Fitting a minibinder to a MazG helix

How does a small protein grip a surface that is greasy in some places and acidic in others? Hydrophobic side chains favor burial, while carboxylates resist it unless they find polar partners. That is the problem posed by this largely helical site on the putative catalytic core domain of a MazG NTP pyrophosphohydrolase. Every structure here is a model, and every gain, loss or tie is a computational estimate rather than a measurement.

The target: MDERQWETVRRLADWLAEGSTQSPEMQRVLQCLKLGEEAGEVAEAVIGALGQNPRKGFSHTWDDVADELCDVVISALVALVRIHPDPPAAFDAHLAKVARRAFPAGRPESRDQR

The starting binder, 92 residues long: LRARLRKGLRRNLLDFLRAVDAGIRGLVRAGVEVDTDAIAEMVDREVDRYKRLVRDLGRDPEEDLASDPDGIEAIRTLRRVRRMLRATRRAR

Structure prediction before any mutation:
Amino acid sequence: MDERQWETVRRLADWLAEGSTQSPEMQRVLQCLKLGEEAGEVAEAVIGALGQNPRKGFSHTWDDVADELCDVVISALVALVRIHPDPPAAFDAHLAKVARRAFPAGRPESRDQR
Amino acid sequence: LRARLRKGLRRNLLDFLRAVDAGIRGLVRAGVEVDTDAIAEMVDREVDRYKRLVRDLGRDPEEDLASDPDGIEAIRTLRRVRRMLRATRRAR
């Protein structure tokens, strides 16, 4: 994500905080729980895209699924910018950690040593 | 396919309810006022979505929840969450 995208997410988070009467702690909890609600919306779109509703058939497209996934990503980024002092650094550090597990640069010599 | 989708829905419901349970407990422990109406509405929407989607996939929601450990635990967690919301509202 580039700097402009992070700024847009920050502006969304500030706008939501301005509109709320709830404590900052309560807002953080609700923002994180919103991710669970949005996972349900993804599941609904997937079921519709697979044509598994006997009354409605193919009620959704895979473009609808992609839209719901974008909502999940945006909501997660809003939650991150509200709880972390340096969200871009936090994301980059975590992505690097995940990449090291998935694509290890060097294999330990444990097989040869055993 | 439909059985695997229902299994995923049960798991998603359970994970959501566990997060709600943890969120309420964390707010209470910190002495933060819990907006019990906001949480109750979110819980009710997710339960209703689960029921709607399971019916769409050809099964009764009560039978579906009774059909495996994730469903049974989701029922227990839902009851616990609702008890906590009532108790927290009454203490206010």

The binder lays two helices along the site. Its hydrophobic residues meet target M26, V29, L30, L33 and I47, while arginines on its second helix face target E37, E41 and E44. Each variant carries replacements in the binder and is compared with the reference, the best design so far, initially the starting binder.

How do E33→Q and L53→F together alter the interaction with the target? Prediction: it is greatly diminished. Binder E33, in a loop, only grazes target M26, whereas L53 on the second helix rests against target E44 and I47. The variant has no reliable pose. An aromatic ring may be too bulky here, but the two replacements cannot be separated.

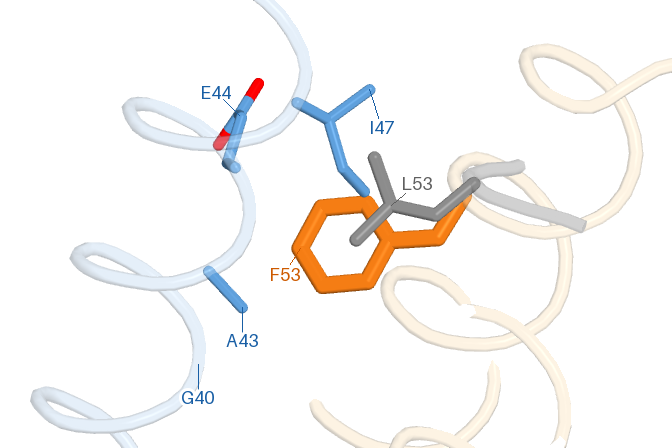
L53→F near target G40, A43, E44 and I47, with the old side chain gray, the new one orange and target residues blue. Dashes in these pictures mark polar contacts in a single prediction; the text follows the consensus of the predictions, so the two can differ.

Would dropping the variant with F16→V and A19→T mean missing a better binder? Prediction: no, binding declines sharply. On the first helix, F16 lies against target G36 and A19 brushes target L33; afterwards, no dependable pose emerges. Glycine leaves room for a ring that valine may fail to fill. Both new residues also branch at the beta carbon, which helices disfavor, so either could be responsible.

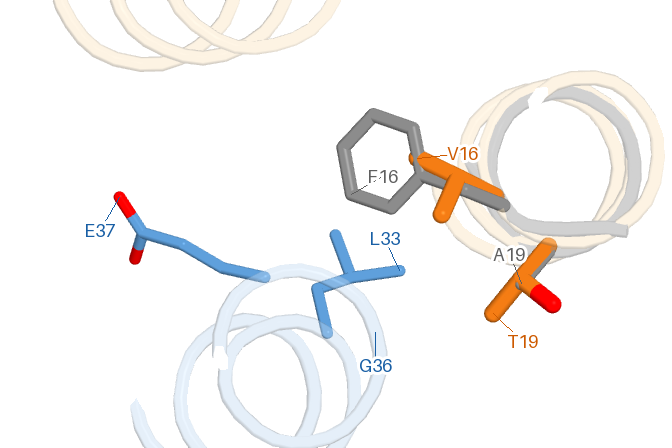
F16→V and A19→T, laid onto the earlier design's pose, with target L33, G36 and E37.

Do L5→A and M42→K leave binding intact? Prediction: yes, essentially untouched. Shortening L5 on the first helix gives up packing against target I47, L50 and Q52. On the second helix, lysine keeps methionine's contact with target L33, adds L30 and forms a salt bridge to E37. Binder D56 also gains a bridge to target K56. Gains may offset losses, and the reference stands.

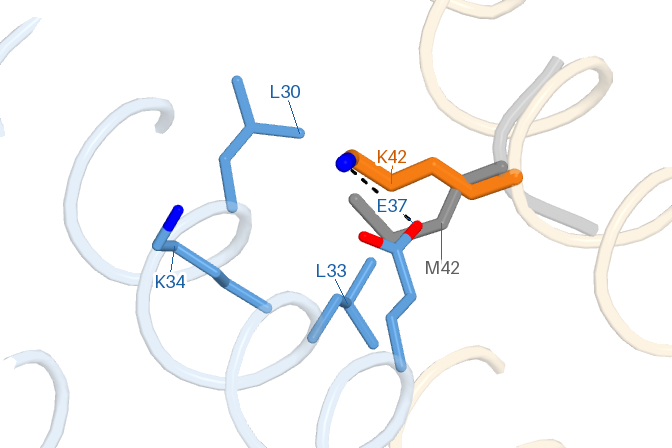
M42→K with target L30, L33, K34 and E37.

Is D35→P better, worse or the same for binding? Prediction: worse. In the loop before the second helix, D35 hydrogen-bonds to target Q22 and packs against M26. Proline touches target M26 and L30 but cannot make that bond. Binder L5, L9 and L27 lose contacts too, suggesting that the rigid ring shifts the wider fit.

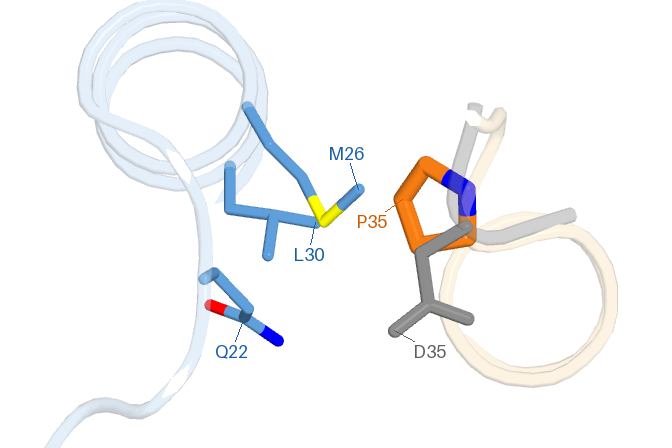
D35→P with target Q22, M26 and L30.

What does A38→W do to the interaction? Prediction: it diminishes it. Alanine on the second helix already reaches target L30, and the much larger tryptophan finds no additional partner. The contacts offer no clear cause, though crowding is plausible.

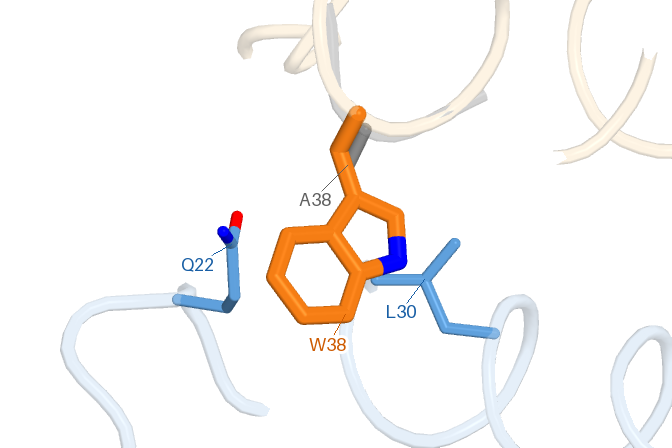
A38→W with target Q22 and L30.

If we discard the variant with E33→I and R52→E, do we lose a better binder? Prediction: no, binding declines. Binder position 33 loses its faint touch on target M26, R52 on the second helix loses its salt bridge to target E44, and the pose changes. Turning a positive charge negative beside glutamate is the likelier cause, though it is not tested alone.

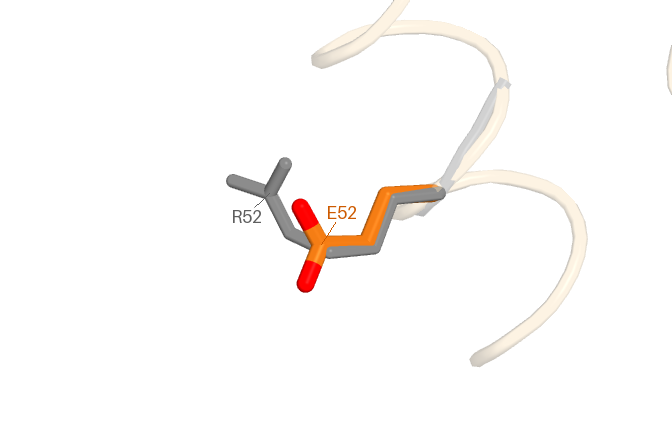
R52→E, with the old binder laid onto the new pose and no target residue near enough to draw.

Does binding survive R45→K? Prediction: yes, it is about the same. Arginine on the second helix forms a salt bridge with target E37, which the shorter lysine only skims. That bridge appears dispensable, at least while the positive charge remains. We keep arginine.

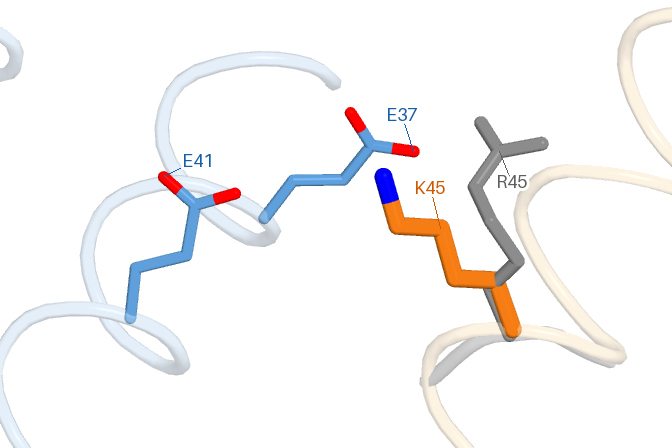
R45→K with target E37 and E41.

How does L9→I compare with the reference? Prediction: about the same. Leucine on the first helix packs against target I47, while isoleucine, equally hydrophobic but branched differently, makes lighter contact. Close packing seems unnecessary here, and the reference is unchanged.

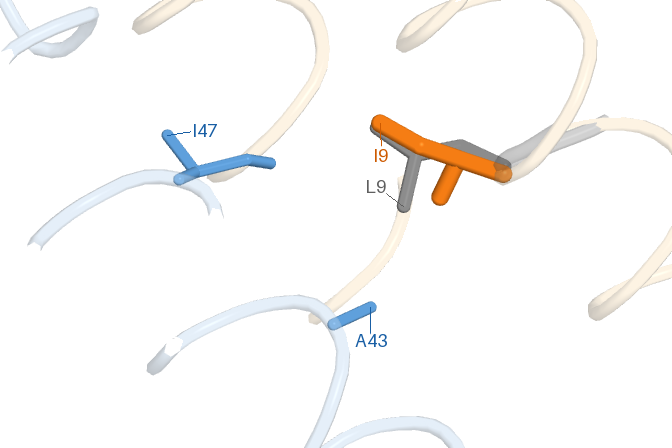
L9→I with target A43 and I47.

How does R49→N alter the interaction? Prediction: it is diminished. From the second helix, R49 lies over target G40 and E41 and forms salt bridges with E41 and E44. Short, neutral asparagine holds no lasting contact, so reach and charge probably matter. Elsewhere, binder D35 gains packing on target Q22, and binder L9 loses target I47.

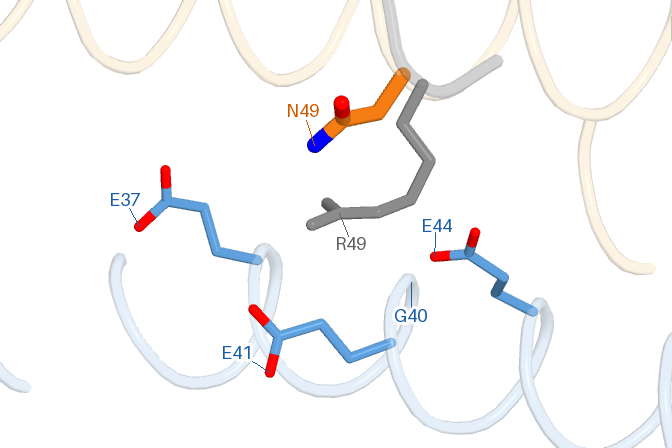
R49→N with target E37, G40, E41 and E44.

Would setting aside the variant with N12→L and R92→Q cost us a better binder? Prediction: yes, it binds better. N12 on the first helix hardly reaches target A43, whereas leucine settles against target A39. Binder position 92, at the chain's end, has no stable contact either way. Covering a small nonpolar residue with leucine plausibly explains the gain, without excluding a contribution from glutamine. Both replacements enter the new reference.

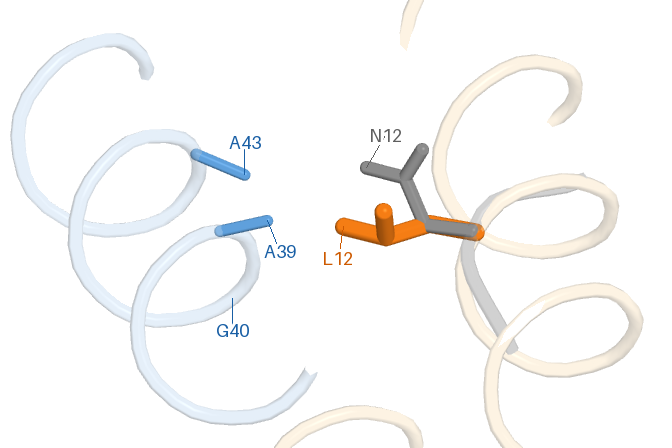
N12→L with target A39, G40 and A43.

Does R49→I leave binding intact? Prediction: no, it impairs it. Isoleucine merely brushes target G40, the salt bridges to E41 and E44 disappear, and binder L9 again loses target I47. With both polar and hydrophobic replacements falling short, this acidic patch appears to need a long, positive side chain.

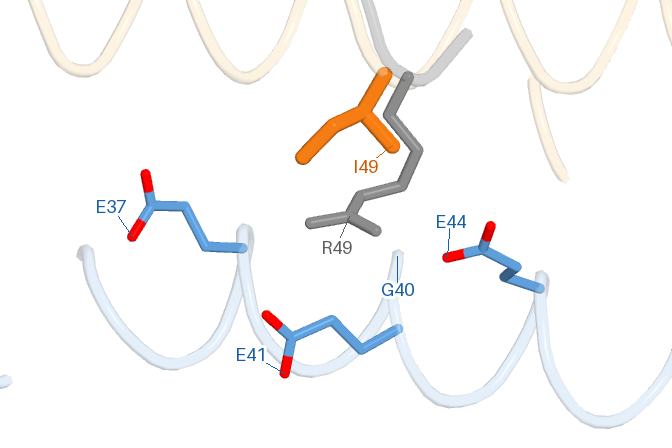
R49→I with target E37, G40, E41 and E44.

Is the variant with L27→I and I39→Y better, worse or the same? Prediction: far worse. On the first helix, isoleucine keeps leucine's contacts with target M26 and V29 but loses E25. On the second, tyrosine extends position 39's reach from target M26 to L30 and L33. Touching more residues does not guarantee a better fit: the ring may crowd this patch, although either replacement could be at fault.

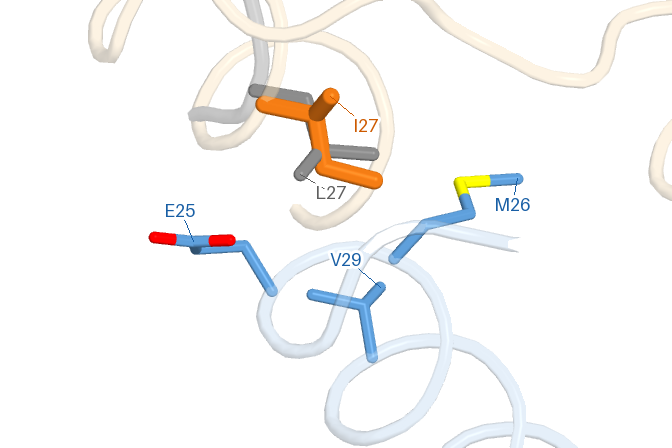
L27→I with target E25, M26 and V29.

What effect does L1→E have on the interaction? Prediction: it is essentially unaltered. The terminal leucine rests on target Q52, while glutamate only grazes target L50 and Q52. A chain end can probably leave its charge in water at little cost. The reference keeps leucine.

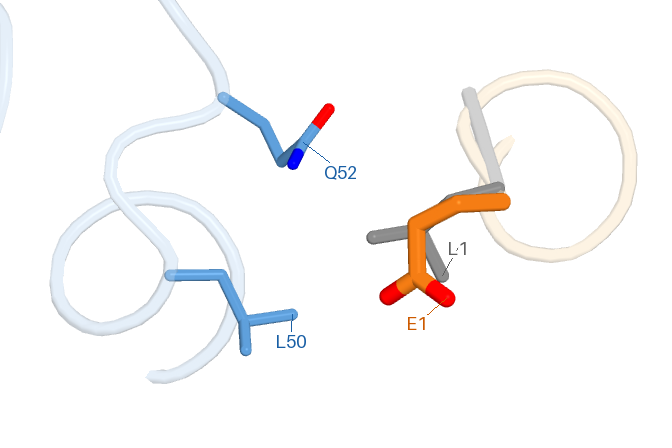
L1→E with target L50 and Q52.

Would leaving out V20→A mean overlooking a better binder? Prediction: yes, it binds better. Alanine on the first helix keeps valine's contact with target L33, and binder F16 and I39 now pack against that leucine too. The smaller side chain seems to let its neighbors close in, and alanine also suits helices. This variant becomes the reference.

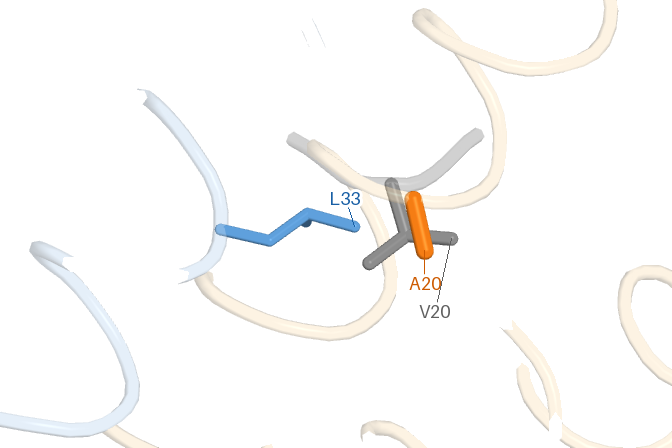
V20→A with target L33.

Does binding hold up under G23→V? Prediction: no, it is severely impaired. Glycine on the first helix scarcely touches target V29, while valine presses on V29 and L33. Binder R2 gains target P54, but binder A20 and I39 lose target L33, and binder L27 loses target E25. Valine probably acts as a wedge where the helices need to approach closely.

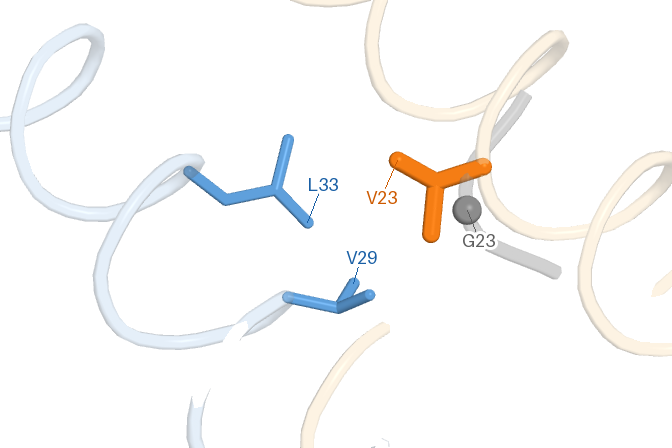
G23→V with target V29 and L33.

Where does E46→D stand against the reference? Prediction: about level. E46 on the second helix packs against target E37, putting like charges close together. Aspartate draws back, just brushing target G36 and E37, while binder R49 loses its packing on target E41. Reduced repulsion may balance reduced packing, so the reference stays.

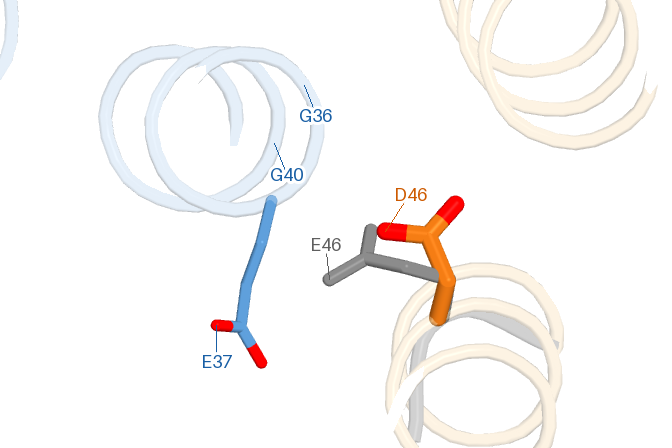
E46→D with target G36, E37 and G40.

How does V32→K change the interaction? Prediction: it stays about the same. Either side chain at this loop position packs against target E25, and lysine forms no salt bridge. Opposite charges apparently need more than proximity to help. Valine remains.

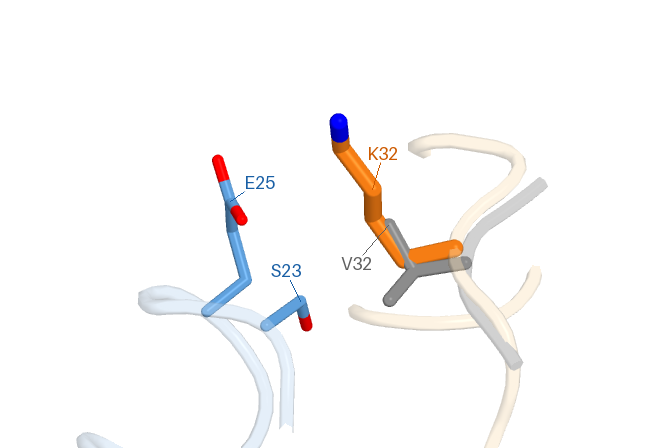
V32→K with target S23 and E25.

If we pass over the variant with L1→W and I39→L, do we miss a better binder? Prediction: no, binding declines. Terminal tryptophan loses leucine's contact with target Q52, although binder L57 picks up that residue. Position 39 keeps target M26 but trades L33 for L30, and binder A38 loses target L30. Since position 1 tolerates glutamate, disturbed packing around position 39 is the stronger suspect, though unproven.

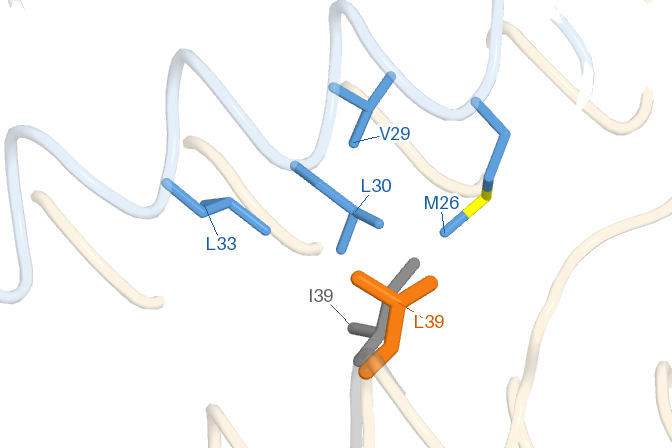
I39→L with target M26, V29, L30 and L33.

Do L5→A and L12→A leave binding intact? Prediction: no, they impair it. Position 5 lets go of target I47 and Q52, and position 12 of target A39. Binder L1 and L9 also lose their packing, while binder E46 is no longer close to target E37. The first helix seems to loosen. Both L5→A variants carry a second replacement, so neither leucine's individual contribution is settled.

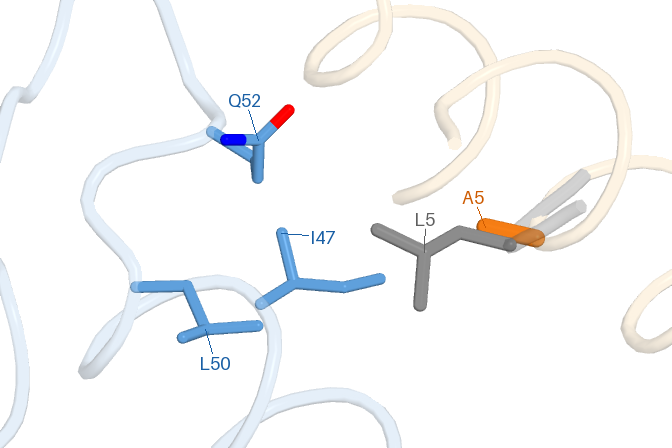
L5→A with target I47, L50 and Q52.

The best design overall carries N12→L, V20→A and R92→Q. It is predicted to bind far better than the starting binder, and its interface is modelled with confidence.

The final binder: LRARLRKGLRRLLLDFLRAADAGIRGLVRAGVEVDTDAIAEMVDREVDRYKRLVRDLGRDPEEDLASDPDGIEAIRTLRRVRRMLRATRRAQ

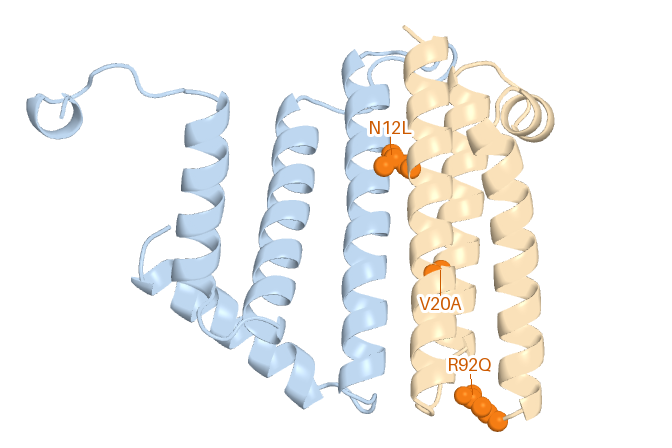
The whole final complex, with the target pale blue, the binder pale orange and side chains that differ from the start as orange spheres.

What, then, does this target want? The predictions favor closely fitted hydrophobic packing around target M26, V29, L30 and L33, with small residues at binder positions 20, 23 and 38: alanine, glycine and alanine. They also support keeping binder F16 over target G36, L12 against target A39, L27 and I39 on the hydrophobic patch, and L5 and L53 beside target I47, though that evidence comes from paired replacements.

For the polar surface, the predictions favor a long, positive side chain at binder position 49, where arginine spans target E41 and E44, probably supported by binder R52. They also favor binder D35, with its hydrogen bond to target Q22. Binder positions 1, 9, 32, 45 and 46 tolerate certain replacements without predicted gain. The changes to avoid are added bulk where the helices meet closely, proline at position 35, and loss of positive charge opposite target E41 and E44.